This antibody Fv is designed against a BolA family protein from an unclassified Congregibacter.

Target: MDAKTVEGMVSDALEGATVNVEGSGANYDITVVSEVFADMRPVRKQQTVYATINEAIASGSIHAVNIRTFTPAEWEEQSA

Starting design: VH: QVQLLESGAVLARPGTSVKISCKASGFTFYLRSMHWVKQRPGQGLEWIGGNYQKSGKTMYDPKFQGRVTITADTSTSTVFMELSSLRSEDTAVYYCARITLVYPHYWGQGTLVTVSS VL: DIQMTQSPSSLSASVGDRVTITCKASQDIIFLLSWYQQKPEKAPKSLIYYADTLQDGVPSRFSGSGSGTDYTLTISSLQPEDFATYYCLQYLNTPLTFGGGTKVEIK

Residues are numbered sequentially along each chain. The light chain sits against the target's helical stretch from Arg44 to Asn54, while the heavy chain reaches Asp12, Ala13, Glu15 and Thr52. All structures and binding outcomes here come from a structure prediction model, and none has been measured.

## Design 1: Methionine, phenylalanine and aspartate

Heavy-chain Tyr103 lies against target Glu15 and hydrogen-bonds to its backbone. Light-chain Leu32 touches target Ala51, and Asn93 hydrogen-bonds to target Asn54. What follows from heavy-chain Y103M with light-chain L32F and N93D?

Prediction: The modelled interaction gets much weaker. No reliable pose emerges, so the cause cannot be traced to any one change.

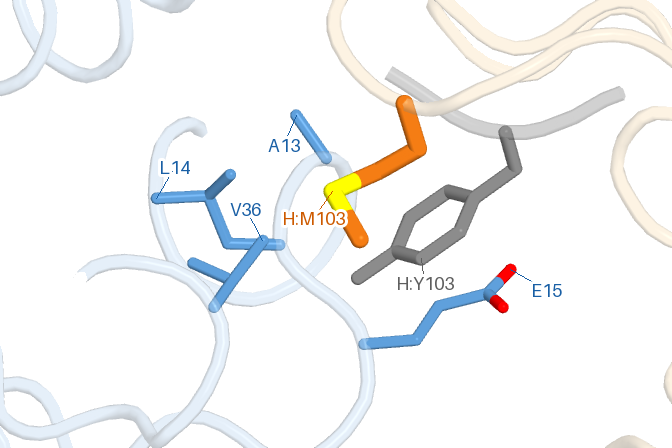
Heavy-chain Y103M near target Ala13, Leu14, Glu15 and Val36, with the old side chain gray, the new one orange and the target blue. Dashes in these pictures mark polar contacts in a single prediction; the description keeps to bonds found in a majority of the models.

## Design 2: Lysine and glycine

Heavy-chain Phe29 has no steady target contact, Tyr103 meets target Glu15, and light-chain Leu92 rests on target Asn54. How do heavy-chain F29L and Y103K fare with light-chain L92G?

Prediction: Predicted binding is essentially unchanged, and the start remains the working design. Leu29 makes no lasting contact, and Gly92 only grazes target Glu55. Lys103 keeps the backbone hydrogen bond, which evidently does not require a ring.

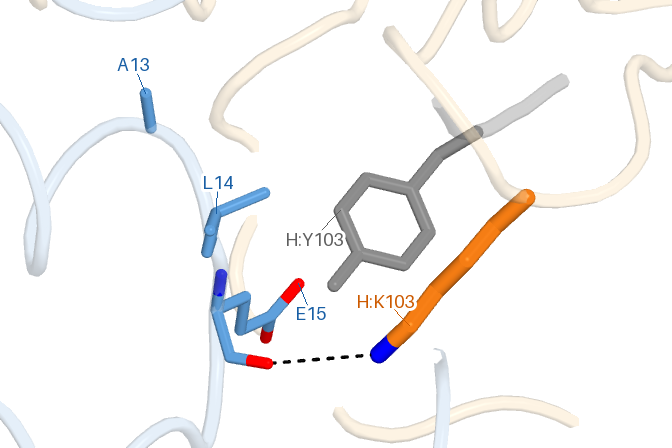
Heavy-chain Y103K beside target Ala13, Leu14 and Glu15.

## Design 3: Around target Arg44

Light-chain Tyr50 packs against and hydrogen-bonds to target Arg44 and Thr48, while Asp52 forms a salt bridge with Arg44. Heavy-chain Leu101 touches target Ala13 and Thr52. What about light-chain Y50N and D52E with heavy-chain L101N?

Prediction: This design is inferior by the score, and its pose is uncertain. Glutamate preserves the charge, but two small asparagines may offer too little packing surface.

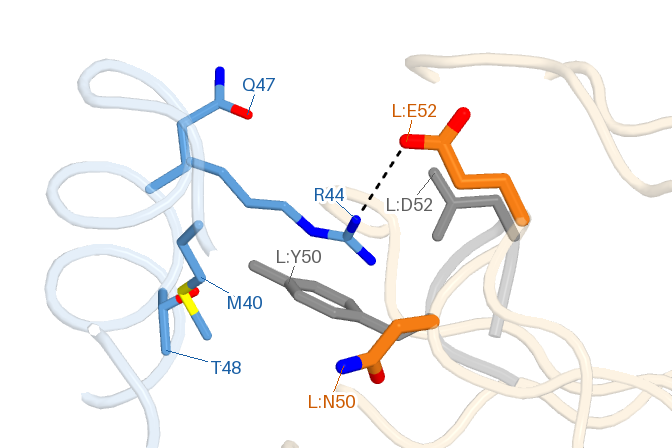
Light-chain Y50N and D52E with target Met40, Arg44, Gln47 and Thr48.

## Design 4: Three rings

Light-chain Ile30 touches target Tyr50 and Ala51, Asp52 pairs with target Arg44, and heavy-chain Ser55 has no steady partner. What happens with light-chain I30F and D52F plus heavy-chain S55H?

Prediction: The changes are expected to reduce affinity sharply. The model cannot place the complex confidently, though losing the charge opposite Arg44 is a plausible cost.

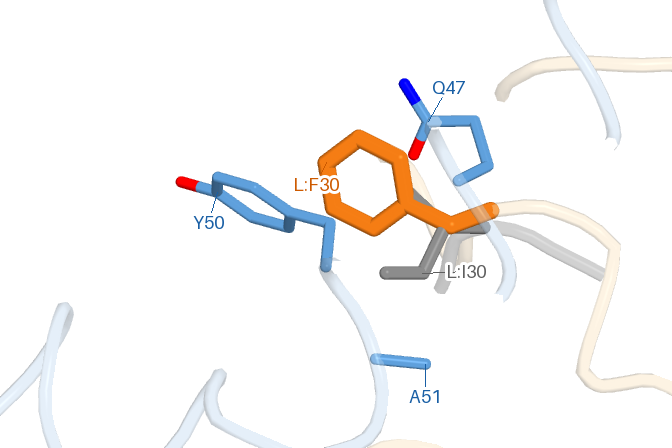
Light-chain I30F near target Gln47, Tyr50 and Ala51.

## Design 5: Leucine, methionine and arginine

Light-chain Phe31 lies against target Gln47, beside the Asp52 salt bridge. How do light-chain F31L and D52M do with S55R at that unengaged heavy-chain position?

Prediction: Predicted binding is greatly reduced, again without a dependable pose. Like design 4, this removes the acid facing target Arg44, but both also alter heavy-chain Ser55, so neither isolates the cause.

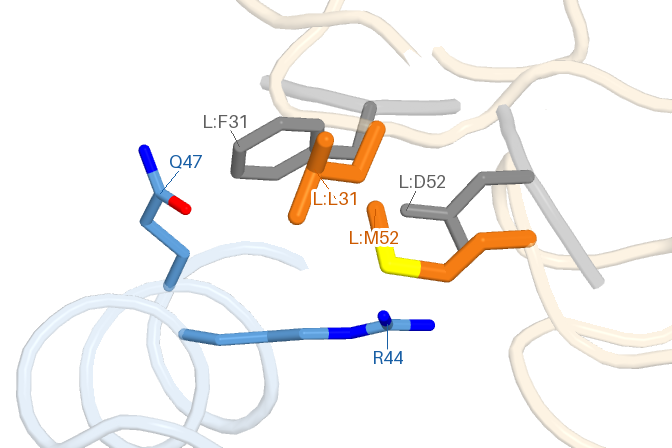
Light-chain F31L and D52M beside target Arg44 and Gln47.

## Design 6: Smaller side chains

Heavy-chain Tyr103 contacts target Glu15, light-chain Thr53 brushes target Arg44, and light-chain Leu92 meets target Asn54. Where do heavy-chain Y103A and light-chain T53S and L92P lead?

Prediction: The modelled interaction gets weaker. Proline could strain its loop, but the pose is too uncertain to show what happens.

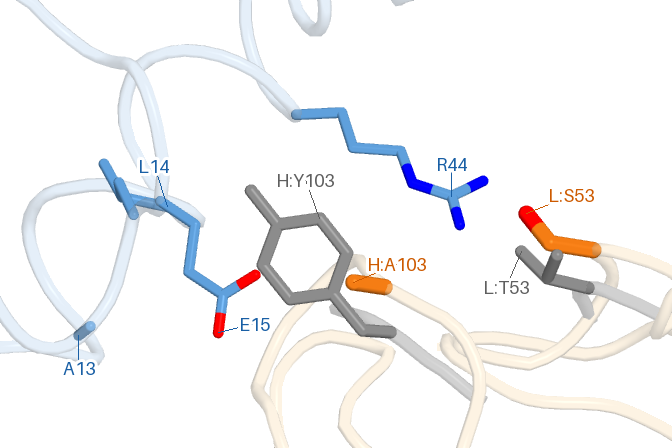
Heavy-chain Y103A and light-chain T53S with target Ala13, Leu14, Glu15 and Arg44.

## Design 7: Valine and tyrosine

Light-chain Leu32 presses on target Ala51, while Thr53 only skims target Arg44. What comes of light-chain L32V and T53Y?

Prediction: Predicted binding is greatly improved, and this becomes the working design. Val32 only grazes Ala51, and Tyr53 lightly touches target Met40 and Arg44. Nearby, light-chain Phe31 moves from target Gln47 to Arg44, Leu92 gains Ala51, and Asn93 gains Glu55. The pair may work by letting the light chain settle differently against the helix.

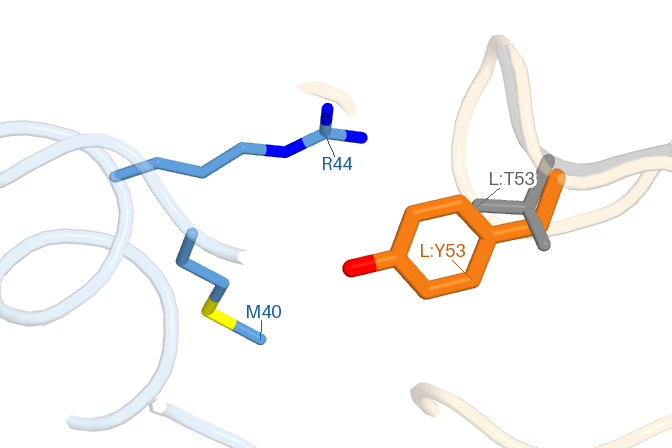
Light-chain T53Y near target Met40 and Arg44.

## Design 8: The first two heavy-chain loops

Heavy-chain Lys54 rests on target Asp12, while Phe29 and Ser55 lack steady contacts. What do heavy-chain F29S, K54R and S55I bring?

Prediction: They are expected to enhance affinity, and all three join the working design. Arg54 packs against target Ala13 and Thr52 and hydrogen-bonds to the Ala51 backbone. Ile55 brushes target Glu55, Ser29 stays unengaged, and light-chain Ile30 gains target Gln47. Arginine's longer reach may contribute, though it is not tested alone.

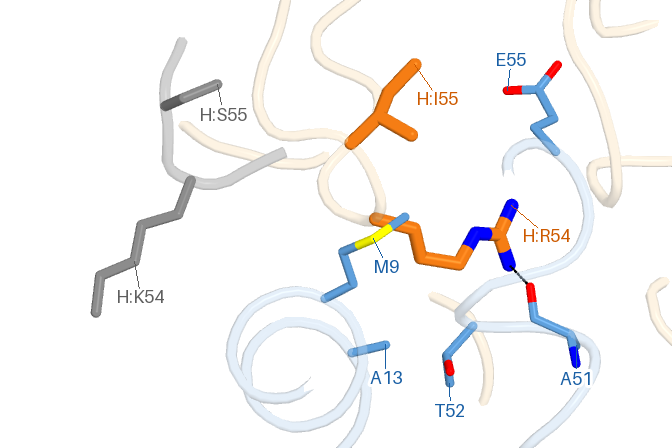
Heavy-chain K54R and S55I, with the old binder laid onto the new pose, near target Met9, Ala13, Ala51, Thr52 and Glu55.

## Design 9: Two tyrosines and an asparagine

Heavy-chain Tyr52 touches target Glu55, and Tyr103 now covers target Leu14 as well as Glu15. Light-chain Asn93 engages target Asn54 and Glu55. What is the effect of heavy-chain Y52M and Y103Q with light-chain N93S?

Prediction: Predicted binding is reduced. Met52 finds no steady partner, Gln103 keeps only the Glu15 packing, and Ser93 loses the Asn54 hydrogen bond. The interface probably gives up contacts without gaining replacements.

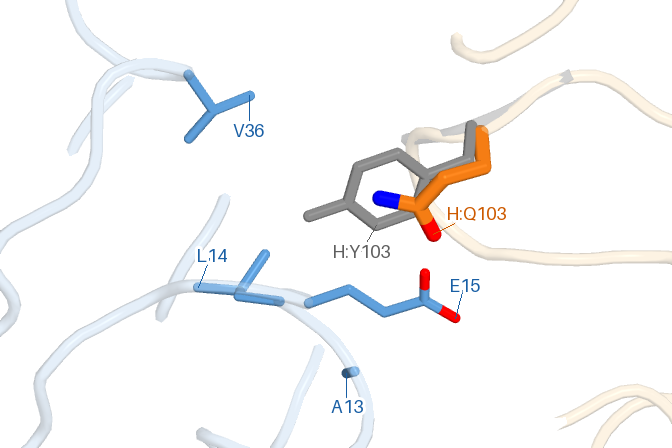
Heavy-chain Y103Q with target Ala13, Leu14, Glu15 and Val36.

## Design 10: Three tyrosines

Light-chain Tyr50 sits against target Arg44 and Thr48, Tyr53 skims target Val36, Met40 and Arg44, and heavy-chain Tyr103 holds target Leu14 and Glu15. How do light-chain Y50T and Y53F combine with heavy-chain Y103K?

Prediction: The result is far inferior by the score. Thr50 retains only its backbone hydrogen bond to Arg44, Phe53 loses steady contact, and Lys103 just reaches Glu15. Since Y103K is tolerated in design 2, the light-chain losses are likelier causes.

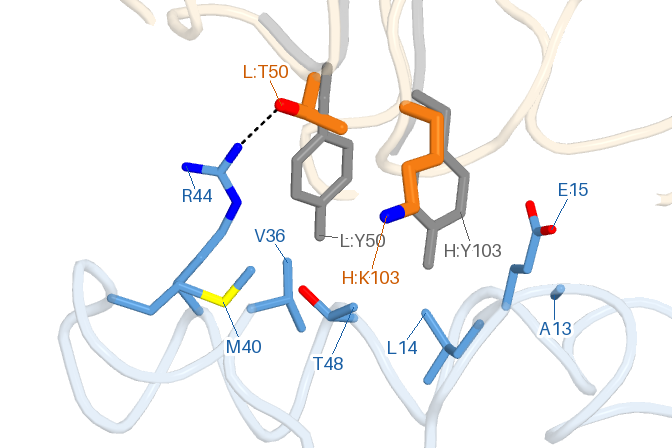
Light-chain Y50T and heavy-chain Y103K with target Leu14, Glu15, Arg44 and Thr48.

## Design 11: Valine and aspartate

Light-chain Ala51 grazes target Arg44, and Leu92 spans target Ala51 and Asn54. What do light-chain A51V and L92D do?

Prediction: The modelled interaction gets far weaker. Val51 still only grazes Arg44. Asp92 trades packing for a hydrogen bond to Asn54, and light-chain Thr94 loses its backbone bond to target Glu55. An acid may sit poorly between a nonpolar alanine and a glutamate.

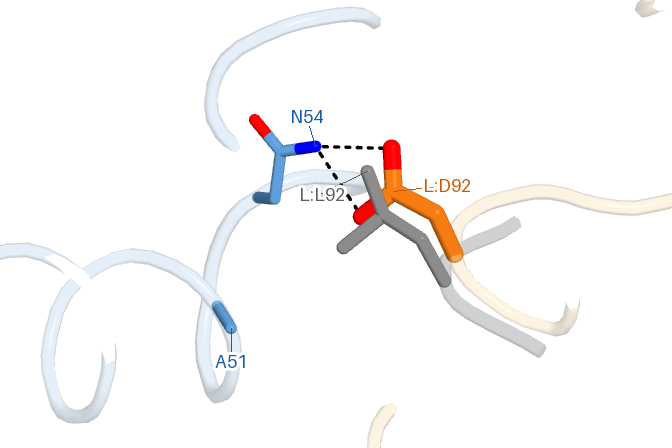
Light-chain L92D beside target Ala51 and Asn54.

## Design 12: Heavy-chain tyrosines

Heavy-chain Tyr30 has no steady contact, Tyr52 touches target Glu55, and Tyr103 engages target Leu14 and Glu15. What follows from heavy-chain Y30P, Y52K and Y103A?

Prediction: Predicted binding is improved, making this the working design. Pro30 and Ala103 have no steady contacts, and Lys52 only brushes target Asp12. Heavy-chain Arg32, however, gains packing and a salt bridge with Glu15, plus a hydrogen bond to the target Ser11 backbone. Removing the ring may open Glu15 to a charged partner, although Y103A brings no gain alongside different changes in design 6.

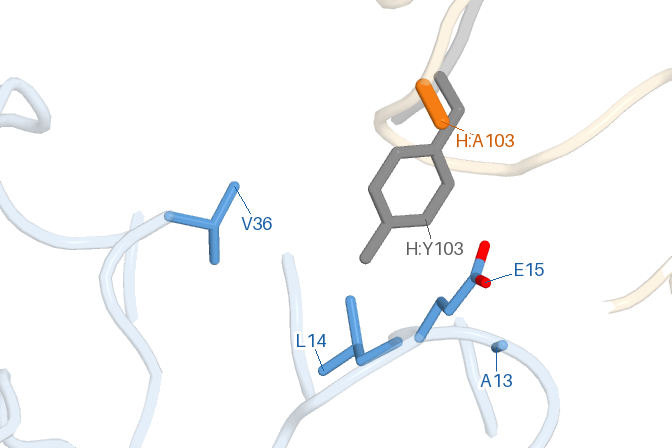
Heavy-chain Y103A near target Ala13, Leu14, Glu15 and Val36.

## Design 13: Threonine, lysine and tryptophan

Heavy-chain Ile55 now rests on target Gly8 and Asp12, Leu101 on target Ala51, and light-chain Phe31 on target Arg44. How do heavy-chain I55T and L101K fare with light-chain F31W?

Prediction: A large drop in affinity is expected. Lys101 adds target Ala13 and a hydrogen bond to the Ala51 backbone, and Trp31 adds target Gln47. But Thr55 disengages, and heavy-chain Lys57 loses its salt bridge to target Glu55. Placing a charge among alanines may cost more than the new contacts repay.

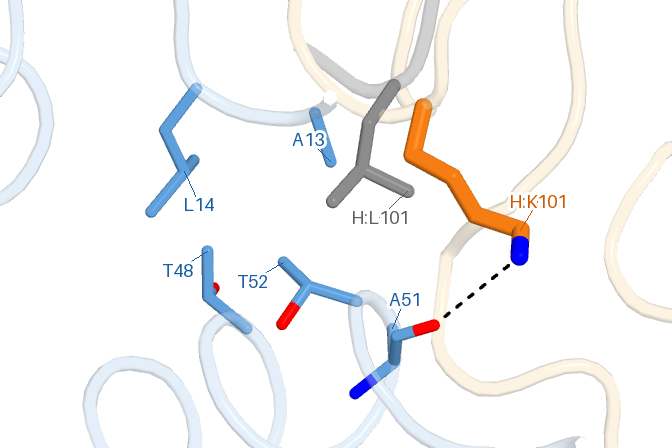
Heavy-chain L101K with target Ala13, Leu14, Thr48, Ala51 and Thr52.

## Design 14: Two phenylalanines and an asparagine

Heavy-chain Lys52 brushes target Asp12, Val102 touches target Val36, and light-chain Tyr50 hydrogen-bonds to target Thr48. What about heavy-chain K52F and V102N with light-chain Y50F?

Prediction: Predicted binding is sharply reduced. Phe52 still skims Asp12, and Asn102 adds target Leu14 and a bond to the Glu15 backbone. Phe50 packs but, lacking a hydroxyl, loses the Thr48 bond. Heavy-chain Arg32 and Arg54 also lose their salt bridges, probably compounding the cost.

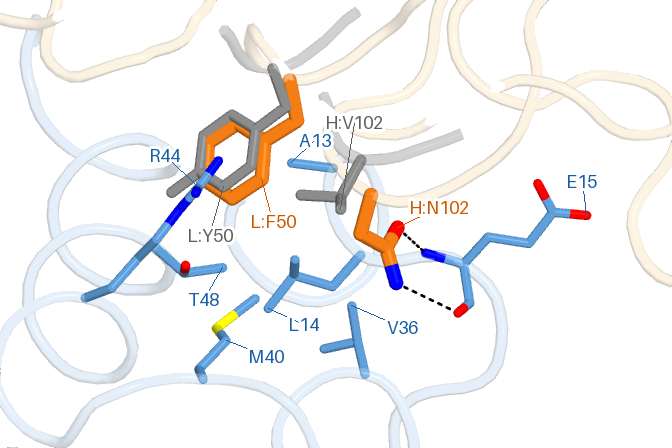
Light-chain Y50F and heavy-chain V102N with target Leu14, Glu15, Val36, Arg44 and Thr48.

## Design 15: Along the helix

Light-chain Tyr50 covers target Arg44 and Thr48, Leu92 meets target Ala51 and Asn54, and Thr94 packs against and hydrogen-bonds to target Glu55. What comes of light-chain Y50H, L92F and T94R?

Prediction: The modelled interaction gets weaker. Phe92 extends to target Tyr50, and Arg94 forms a salt bridge with Glu55. His50 hydrogen-bonds to Arg44 but gives up packing and all contact with Thr48, which may outweigh those gains.

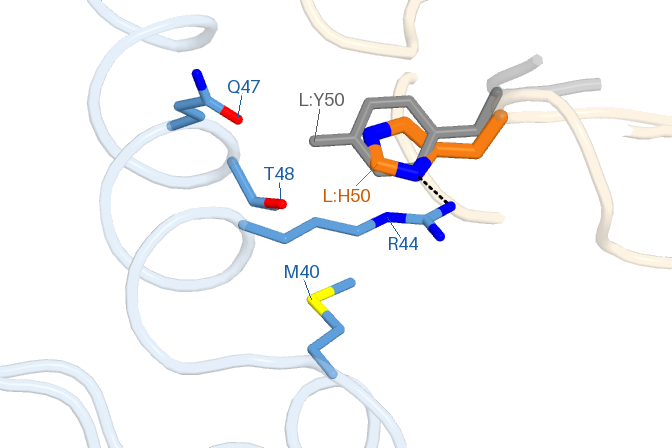
Light-chain Y50H with target Met40, Arg44, Gln47 and Thr48.

## Design 16: Three polar side chains

Heavy-chain Lys52 grazes target Asp12, light-chain Phe31 lies against target Arg44, and light-chain Thr94 holds target Glu55. Where do heavy-chain K52S and light-chain F31Q and T94H lead?

Prediction: Predicted binding stays about level, and the working design stands. Gln31 hydrogen-bonds to target Arg44 and Gln47, His94 preserves the Glu55 contacts, and Ser52 has no steady partner. The new bonds may offset the loss of heavy-chain Ile55 packing and the heavy-chain Arg32 salt bridge to target Glu15.

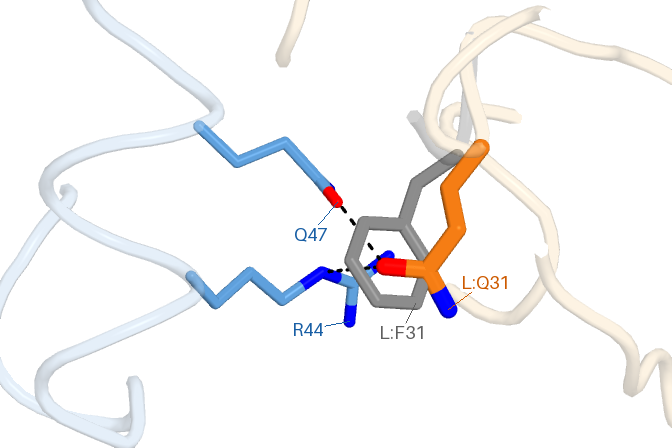
Light-chain F31Q beside target Arg44 and Gln47.

## Design 17: Methionine, leucine and glycine

Heavy-chain Arg32 forms salt bridges with target Asp12 and Glu15. Light-chain Tyr50 engages target Arg44 and Thr48, and Asn93 bonds to target Asn54. What happens with heavy-chain R32M and light-chain Y50L and N93G?

Prediction: These are expected to reduce affinity greatly. Met32 touches target Ala13 and Glu15 but cannot pair with the acids, Leu50 keeps only its backbone bond, and Gly93 merely brushes target Glu55. Losing polar contacts at three sites likely explains the drop.

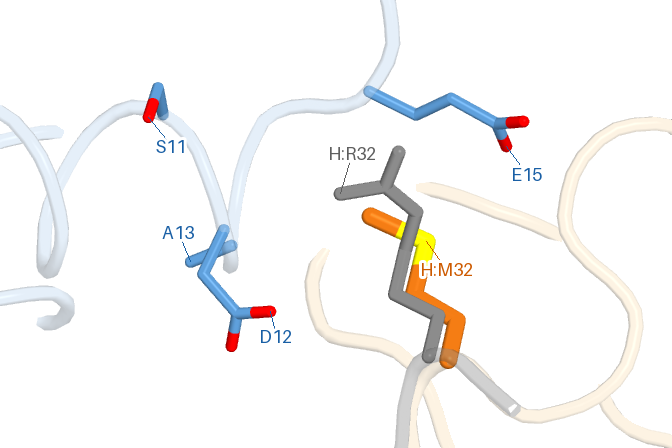
Heavy-chain R32M with target Ser11, Asp12, Ala13 and Glu15.

## What this target wants

Design 12 is the best overall, with a confidently modelled interface and much stronger predicted binding than the start. It carries light-chain L32V and T53Y and heavy-chain F29S, Y30P, Y52K, K54R, S55I and Y103A.

Final design: VH: QVQLLESGAVLARPGTSVKISCKASGFTSPLRSMHWVKQRPGQGLEWIGGNKQRIGKTMYDPKFQGRVTITADTSTSTVFMELSSLRSEDTAVYYCARITLVAPHYWGQGTLVTVSS VL: DIQMTQSPSSLSASVGDRVTITCKASQDIIFVLSWYQQKPEKAPKSLIYYADYLQDGVPSRFSGSGSGTDYTLTISSLQPEDFATYYCLQYLNTPLTFGGGTKVEIK

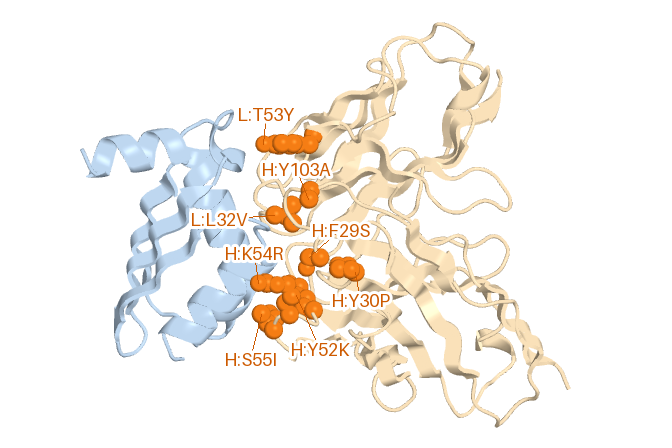
The final complex, with the target pale blue, the binder pale orange and side chains that differ from the start as orange spheres.

Because changes come in groups, individual preferences remain inferences. On the heavy chain, the predictions favor positive charges facing the target's acids: Arg32 at Asp12 and Glu15, Arg54 at Asp12, and Lys57 at Glu55. Nonpolar Ile55, Leu101 and Val102 supply the packing, and position 103 can be small.

On the light chain, they favor Tyr50, whose ring and hydroxyl engage target Arg44 and Thr48, supported by acidic Asp52 and the Val32 and Tyr53 pair. Ile30 and Leu92 cover target Ala51, while polar Asn93 and Thr94 hydrogen-bond to target Asn54 and Glu55. Positions 31 and 94 appear to accept other hydrogen-bonding side chains.

The predictions argue against replacing light-chain Tyr50, stripping the charge from light-chain Asp52 or heavy-chain Arg32, and putting charged side chains against target Ala51.